# Fitting a nanobody to a charged helical surface

How can a binder grip a surface where oily side chains sit among long, flexible, charged ones? The target, a minor capsid protein from Coriobacteriia (possibly a single domain of it), poses this problem. Its helices mix phenylalanine, methionine and leucine with arginine and lysine, and acidic residues lie nearby.

Target sequence: MSQPKITVDLKAIEAAYSPAALRKRQAAFAQRVGFDMRKHVPEDEGTLRDSMDVASDYENGQIIWDTPYAKRVYNADNVRTVKNVNAAPQWGEVAKAEKVDSWRTMAGKLCGIDGAGSMTIGEAE

Starting nanobody (VHH): QVQLVESGGGLVQAEGSLRLSCLVSGDIFSIFSIGWYRQAPGKQREFVARIYFDGETEYADSVRGRFTISKDNSKKTLYLQMGSLQPEDTAVYYCRLKDEPSYWGQGTQVTVSS

A model of the two together, with the target as the first chain:
């Protein structure tokens, strides 16, 4: 059973950096994007929120929540908002709708170019 | 090699303030997230605060509103301004630069007396 996995990709700057330098920038960007997404993760599942830093492969742009219930909560019709009023299902898409333009600006600043080029966000199945 | 050196720890009265510093040697200070963790005797090391490459900050709930993380990229220095200190804040404080593997400092002791 796959876990929720969201991939962000700085591919447009690939030619400007060595593979090692690109991996470090990818990791920094993915972690920062993950922070925005985590603001919408239900807090009732403490291990769900905390699993992001352990489960993610930031160097490959993968933001992952890995608990037995992660996929079910991500795809639910609604979630509890008692402990996190900003909680929502499909929290990656919610964060993208709010932040994608700011993420493009961040990627440009991180990599010294205008814009992020192409950025892909998808959920794992 | 990256090295992290913490300073600024010490003994302080409850409700007092301290400012911790972490000097980072290396060329990549400005692109990694960097933060503070702490470990009290007999407890697991816990997250305190983190600052991202774009200046966004993240705090543990136990310190939000009392601690402020900041950095100076030109000095390659991370700061933690700690206010309204309580005995529960007593711990060894570590700075961490998030890489794979992460780099850690040796820690600085903070002791808050009642």
């Amino acid at each position: 059973m796959s876990q929720p996995k969201i991939t962000v990709d700085l591919k447009a700057i690939e030619a400007a950096y060595s593979p090692a330098a690109l991996r470090k920038r990818q990791a920094a960007f993915a972690q920062r994007v993950g922070f925005d997404m985590r603001k919408h993760v239900p807090e009732d599942e403490g291990t769900l929120r905390d699993s992001m830093d352990v489960a993610s492969d930031y160097e490959n742009g993968q933001i992952i929540w890995d608990t037995p219930y992660a996929k079910r909560v991500y795809n639910a019709d609604n979630v509890r908002t008692v402990k996190n009023v900003n909680a929502a299902p499909q929290w990656g898409e919610v964060a993208k709708a709010e932040k994608v333009d700011s993420w493009r600006t961040m990627a440009g600043k991180l990599c010294g170019i205008d814009g992020a080029g192409s950025m892909t966000i998808g959920e794992a199945e | 090699q990256v090295q992290l050196v913490e300073s600024g720890g010490g003994l302080v009265q409850a409700e007092g303030s301290l400012r911790l510093s972490c000097l980072v040697s290396g060329d990549i200070f400005s692109i990694f997230s960097i933060g503070w963790y702490r470990q009290a005797p007999g407890k697991q090391r816990e997250f305190v605060a983190r600052i991202y490459f774009d200046g966004e900050t993240e705090y543990a709930d136990s310190v939000r509103g009392r601690f402020t993380i900041s950095k100076d990229n030109s000095k390659k220095t991370l700061y933690l301004q700690m206010g309204s200190l309580q005995p529960e804040d007593t711990a060894v404080y570590y700075c961490r630069l998030k890489d794979e593997p992460s780099y850690w400092g040796q820690g600085t002791q903070v002791t808050v007396s009642s």

Every structure here is modelled, and every gain, loss or tie is a computational estimate rather than a measurement. Residues are numbered sequentially along each chain, without an antibody numbering scheme. Each candidate carries one or more swaps in the binder and is compared with the parent, the best design so far.

## Candidate 1

Q: Binder Tyr52, in CDR2, rests against target Gln31, Arg32 and Phe35. What does p.Tyr52Gln do?

A: The candidate scores far below the parent, and the model cannot place it with confidence. Glutamine can form hydrogen bonds, but it probably lacks the broad face needed to cover three helix residues.

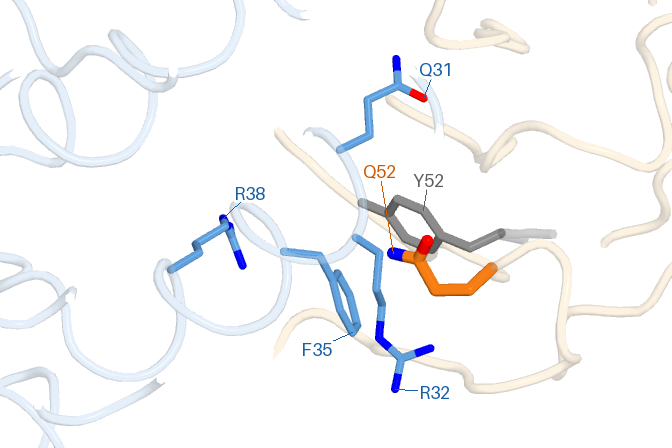
The p.Tyr52Gln swap near target Gln31, Arg32, Phe35 and Arg38, with the old side chain gray, the new one orange and target residues blue. These views use one predicted model apiece and draw its polar contacts as dashes; only those that persist from model to model count as bonds in the text.

## Candidate 2

Q: In CDR2, Asp54 forms a salt bridge with target Arg32, while Glu58 bridges to target Arg38 and touches Phe35. How does p.Asp54Ser + p.Glu58Leu fare?

A: The calculation strongly disfavors it and finds no reliable pose. Two charge pairs are removed together, so neither swap can be blamed alone.

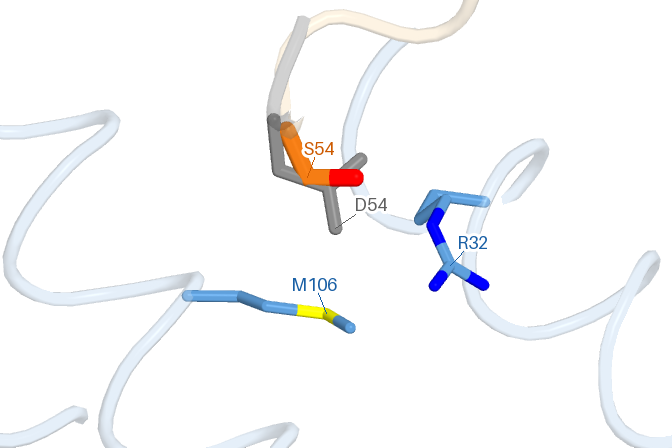
The p.Asp54Ser swap near target Arg32 and Met106, with the variant laid onto the parent's pose.

## Candidate 3

Q: Ile28, in CDR1, leans on target Lys24. What follows from p.Ile28Leu?

A: It scores above the parent and is carried forward. Leu28 touches the same lysine, so the contacts do not explain the gain. Moving the branch farther from the backbone may ease the fit against the lysine's hydrocarbon stem.

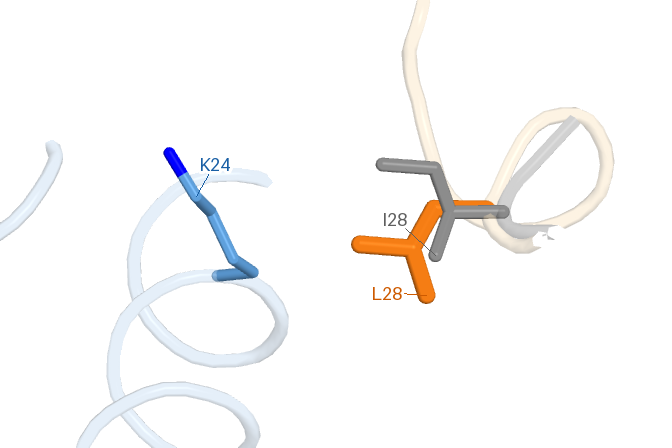
The p.Ile28Leu swap beside target Lys24.

## Candidate 4

Q: Tyr52 covers target Gln31, Arg32 and Phe35. Its CDR2 neighbor Glu56 touches the latter two and pairs with the charge of Arg32. What about p.Tyr52Arg + p.Glu56Leu?

A: The pair is predicted to be harmful. The binder adopts a different pose, in which neither new residue keeps a lasting contact with the target. Losing a ring and an acid while adding a positive charge plausibly spoils the fit around target Arg32.

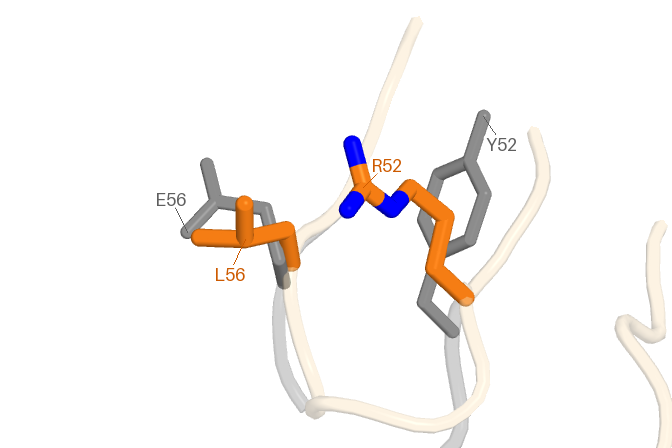
The p.Tyr52Arg + p.Glu56Leu swaps, with the old binder laid onto the new pose and no target residue close enough to draw.

## Candidate 5

Q: How does p.Tyr52Thr change the binder's hold on target Gln31, Arg32 and Phe35?

A: It falls far below the parent, leaving the docking uncertain. Threonine keeps a hydroxyl group but is probably too short to span what the ring covers.

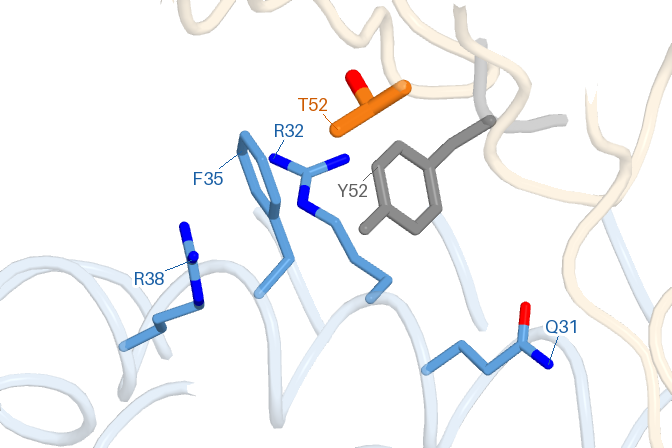
The p.Tyr52Thr swap near target Gln31, Arg32, Phe35 and Arg38.

## Candidate 6

Q: What does p.Tyr52Arg do by itself at that same three-residue patch, with binder Glu56 retained?

A: It is strongly disfavored, and no convincing complex emerges. Arginine has reach and a flat tip, but it is flexible and would bring positive charge close to target Arg32.

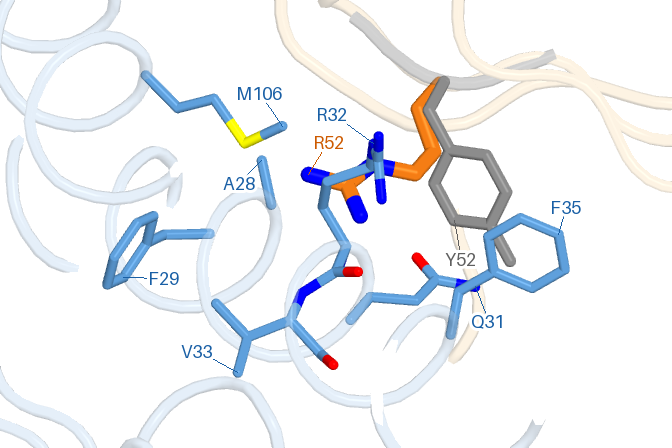
The p.Tyr52Arg swap laid onto the parent's pose, amid target residues including Gln31, Arg32 and Phe35.

## Candidate 7

Q: Phe53, in CDR2, nestles among target Ala28, Arg32, Met106 and Leu110. What is the effect of p.Phe53Gly?

A: The swap is predicted to be very harmful, with no dependable pose. Glycine would leave this largely hydrophobic patch uncovered and may also loosen the loop.

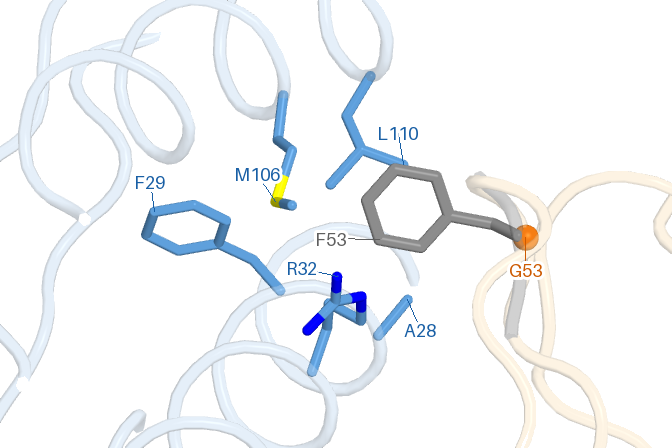
The p.Phe53Gly swap laid onto the parent's pose, near target Ala28, Phe29, Arg32, Met106 and Leu110.

## Candidate 8

Q: With p.Tyr52Leu, an aliphatic side chain replaces the ring lying on target Gln31, Arg32 and Phe35. How does it compare?

A: The parent scores far above it, and the model settles on no trustworthy arrangement. Hydrophobicity alone seems insufficient: leucine has neither tyrosine's flat face nor its polar tip.

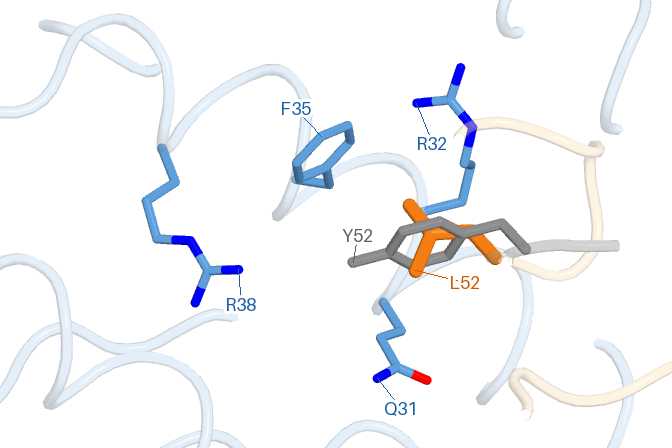
The p.Tyr52Leu swap laid onto the parent's pose, near target Gln31, Arg32, Phe35 and Arg38.

## Candidate 9

Q: Ser33, in CDR1, makes a hydrogen bond to target Gln31. What happens with p.Ser33His?

A: The calculation disfavors it heavily and cannot dock it confidently. Histidine can also hydrogen-bond, but its ring may be too bulky for the space serine occupies.

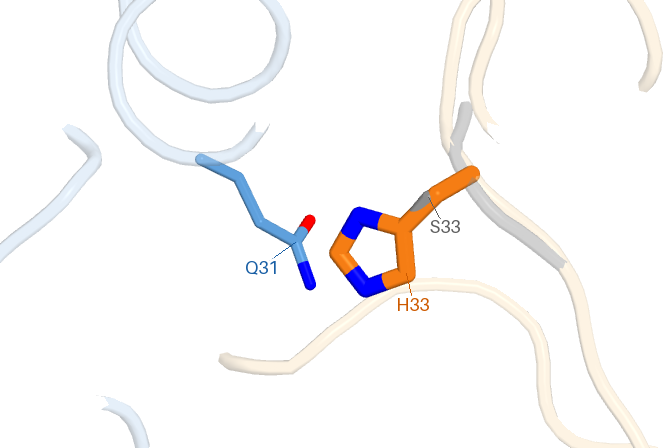
The p.Ser33His swap laid onto the parent's pose, beside target Gln31.

## Candidate 10

Q: Phe32, in CDR1, touches target Lys24, while Glu100, in CDR3, lies near the like charge of target Glu59. How does p.Phe32Thr + p.Glu100Lys fare?

A: The calculation favors it, and it becomes the parent. Thr32 has no persistent target contact, while Lys100 lies against Glu59. Replacing a repulsive charge beside this acidic target loop is a plausible reason, although the two swaps are not tested separately.

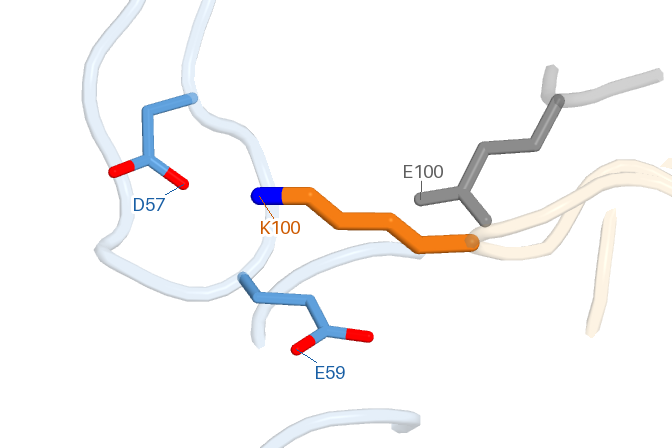
The p.Glu100Lys swap near target Asp57 and Glu59, with the old binder laid onto the new pose.

## Candidate 11

Q: Ile31, in CDR1, sits against target Arg25. What does p.Ile31Leu do?

A: It is predicted to be harmless, scoring about level with the parent, which is kept. Leu31 still touches Arg25, suggesting that either isomer suits the spot. Binder Lys98 and Asp99 lose packing against target Gln31 and Lys24, respectively, at no evident net cost.

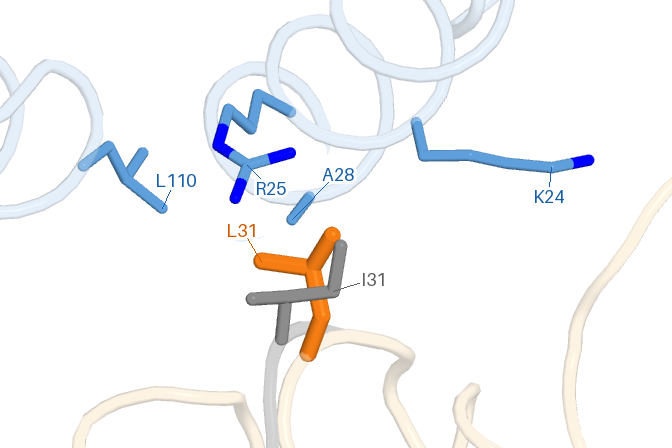
The p.Ile31Leu swap near target Lys24, Arg25, Ala28 and Leu110.

## Candidate 12

Q: Tyr52 lies on target Gln31, Phe35 and the positively charged Arg32. What comes of p.Tyr52Asp?

A: This candidate scores far below the parent and has no well-defined pose. Any attraction to the arginine apparently cannot make up for the ring's lost surface.

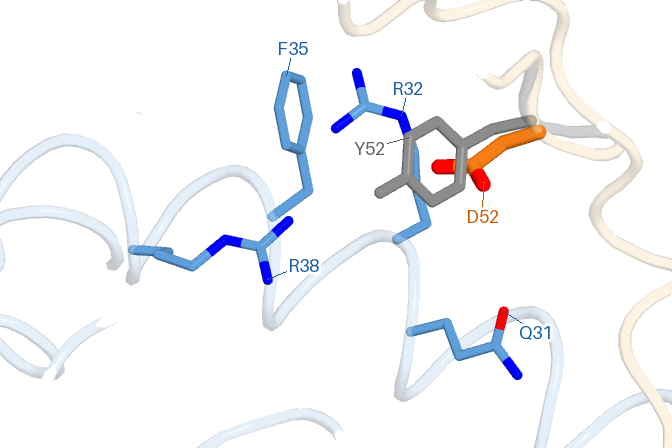
The p.Tyr52Asp swap laid onto the parent's pose, near target Gln31, Arg32, Phe35 and Arg38.

## Candidate 13

Q: Binder Glu58 touches target Phe35 and forms a salt bridge with Arg38. What is the result of p.Glu58Gln?

A: The swap is predicted to be helpful and joins the parent. Gln58 keeps the Phe35 contact without the salt bridge. Binder Arg50 no longer sits near the like charge of target Arg38, and binder Lys98 leaves target Gln31. Relief of that repulsion, or the lower cost of shielding a neutral amide from water, may outweigh the lost bridge.

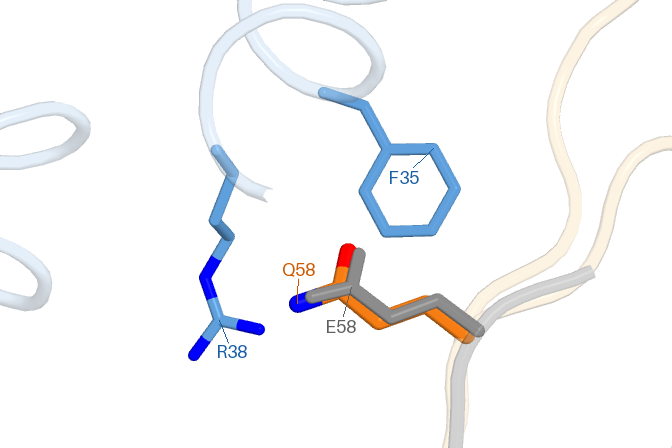
The p.Glu58Gln swap beside target Phe35 and Arg38.

## Candidate 14

Q: Gln58 now rests on target Phe35. How does p.Gln58Leu compare?

A: It scores below the parent. Leu58 touches both Phe35 and Arg38 of the target, and binder Ile31 and Lys100 gain contacts with target Lys24 and Glu59, respectively. These additions do not account for the drop; perhaps a polar tip suits the neighborhood of Arg38 better than a purely oily one.

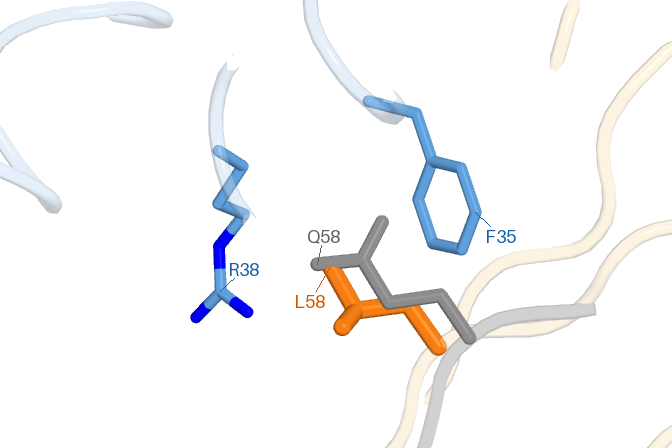
The p.Gln58Leu swap beside target Phe35 and Arg38.

## Candidate 15

Q: Arg50, in CDR2, forms a salt bridge with target Asp53, and Gln58 touches target Phe35. What does p.Arg50Glu + p.Gln58Arg do?

A: The combination is disfavored. Arg58 takes over the bridge to Asp53 and touches Phe35, but it also presses against target Arg38, while Glu50 faces the negative Asp53. Elsewhere, binder Ile31 gains target Lys24 and binder Lys98 loses target Tyr58. The two new like-charge pairings probably outweigh the relocated bridge.

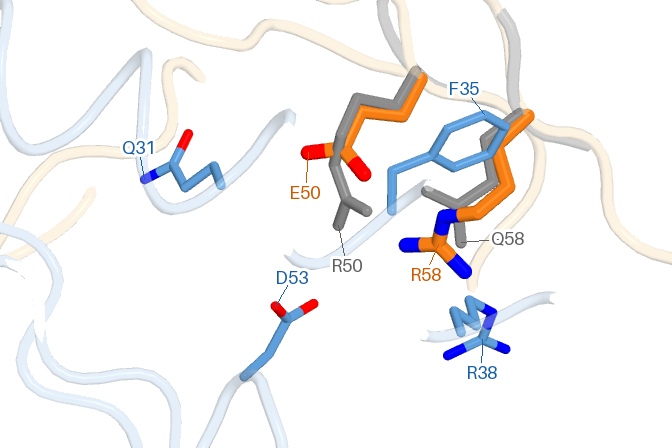
The p.Arg50Glu + p.Gln58Arg swaps near target Gln31, Phe35, Arg38 and Asp53.

## Candidate 16

Q: Ser33 hydrogen-bonds to target Gln31, which Tyr52 touches along with Arg32 and Phe35. What about p.Ser33Glu + p.Tyr52Gln?

A: It scores far below the parent, without a credible placement. The glutamine swap was very harmful alone in an earlier parent, so this says little about Glu33 except that it offers no rescue.

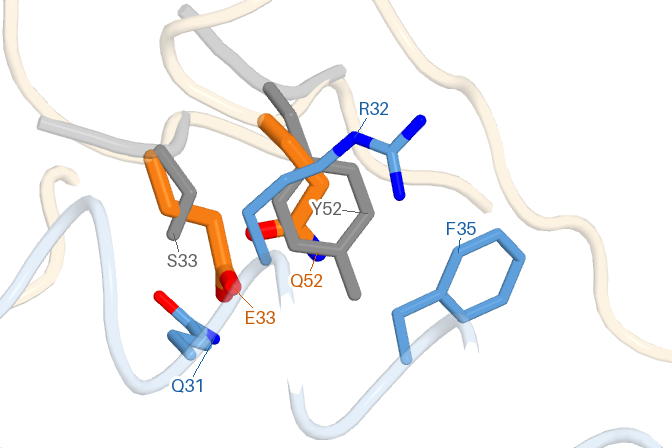
The p.Ser33Glu + p.Tyr52Gln swaps laid onto the parent's pose, near target Gln31, Arg32 and Phe35.

## Candidate 17

Q: Asp99, in CDR3, pairs with target Lys24 but also lies near the negative target Glu59. How does p.Asp99Ser fare?

A: The model predicts harm. Ser99 makes no stable contact with the target, and binder Lys100 loses a salt bridge to target Asp57. The aspartate's attraction seems worth more than its repulsion, and it may help position the loop.

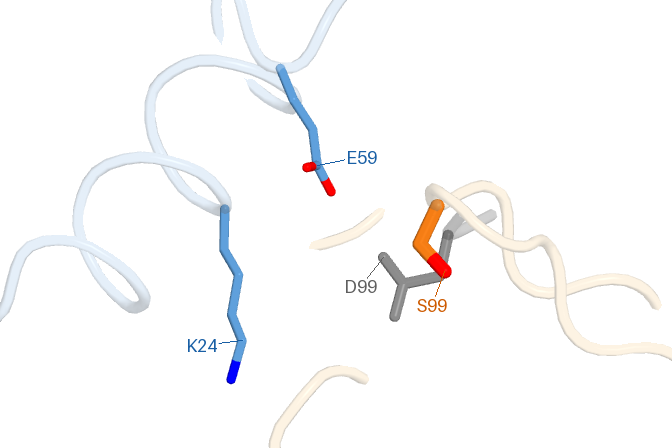
The p.Asp99Ser swap near target Lys24 and Glu59.

## Candidate 18

Q: With Tyr52 on target Gln31, Arg32 and Phe35, and Asp99 bridging to target Lys24 near Glu59, what follows from p.Tyr52Glu + p.Asp99Asn?

A: The pair is strongly disfavored, and its pose is unresolved. Losing the ring could suffice, judging by the other swaps there, but a salt bridge goes too and the effects cannot be separated.

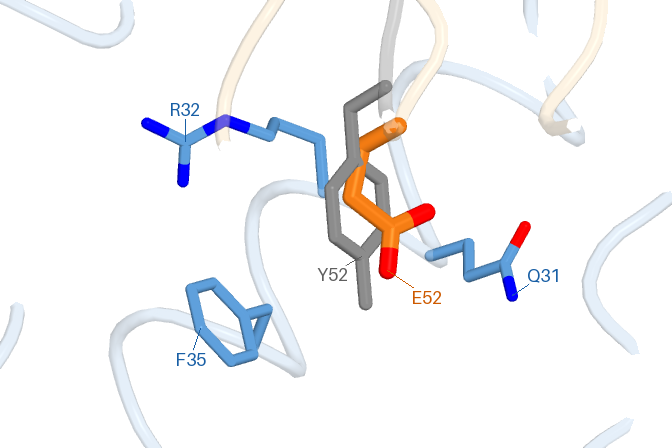
The p.Tyr52Glu swap laid onto the parent's pose, near target Gln31, Arg32 and Phe35.

## Candidate 19

Q: What does p.Tyr52Val do where the binder meets target Gln31, Arg32 and Phe35?

A: It lands far below the parent, with no secure docking. Short, branched valine probably cannot reach across the patch, much like the similarly shaped threonine.

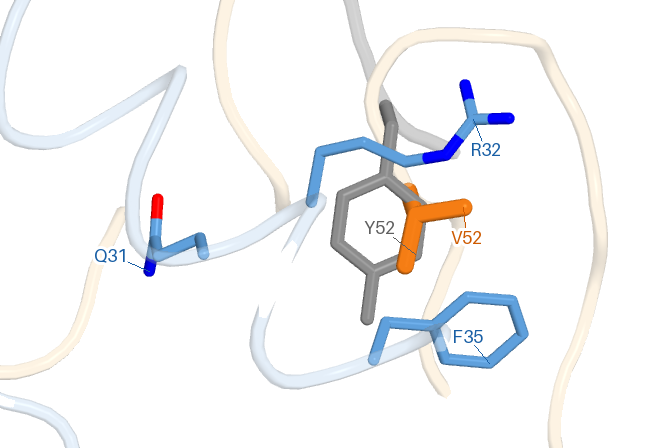
The p.Tyr52Val swap near target Gln31, Arg32 and Phe35.

## The resulting design

The best design is candidate 13, carrying p.Ile28Leu + p.Phe32Thr + p.Glu58Gln + p.Glu100Lys. It scores far above the starting nanobody, and its interface is modelled with confidence.

Final sequence: QVQLVESGGGLVQAEGSLRLSCLVSGDLFSITSIGWYRQAPGKQREFVARIYFDGETQYADSVRGRFTISKDNSKKTLYLQMGSLQPEDTAVYYCRLKDKPSYWGQGTQVTVSS

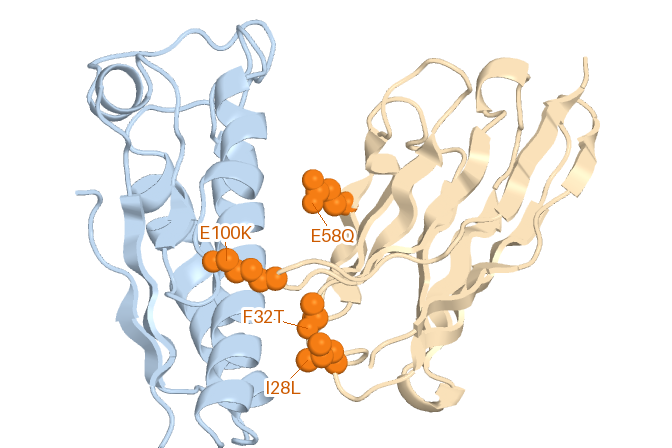
The whole final complex, with the target pale blue, the binder pale orange and side chains that differ from the start as orange spheres.

## What this target wants

The predictions favor an aromatic core in CDR2, with Tyr52 across target Gln31, Arg32 and Phe35, and Phe53 against target Ala28, Arg32, Met106 and Leu110. Every replacement tried at these positions is disfavored, although other aromatic residues are untested.

Around that core, the favored design matches charges. Binder Asp54 and Glu56 pair with target Arg32, and binder Arg50 with target Asp53, though these three are only changed alongside other swaps. In CDR3, Asp99 pairs with target Lys24, Lys100 pairs with target Asp57, and Lys98 rests on target Tyr58.

In CDR1, the calculation prefers leucine to isoleucine at position 28, accepts either at 31, and keeps a small serine at 33 for the hydrogen bond to target Gln31. At binder position 58, beside target Phe35, neutral, polar glutamine scores above both glutamate and leucine.

The predictions argue against removing either CDR2 ring, crowding position 33, giving up the acid at 99, or adding like-charge pairs at target Arg38 and Asp53. They also caution against judging a swap by its contacts alone, since at position 58 a lost salt bridge accompanies a gain and extra packing accompanies a loss.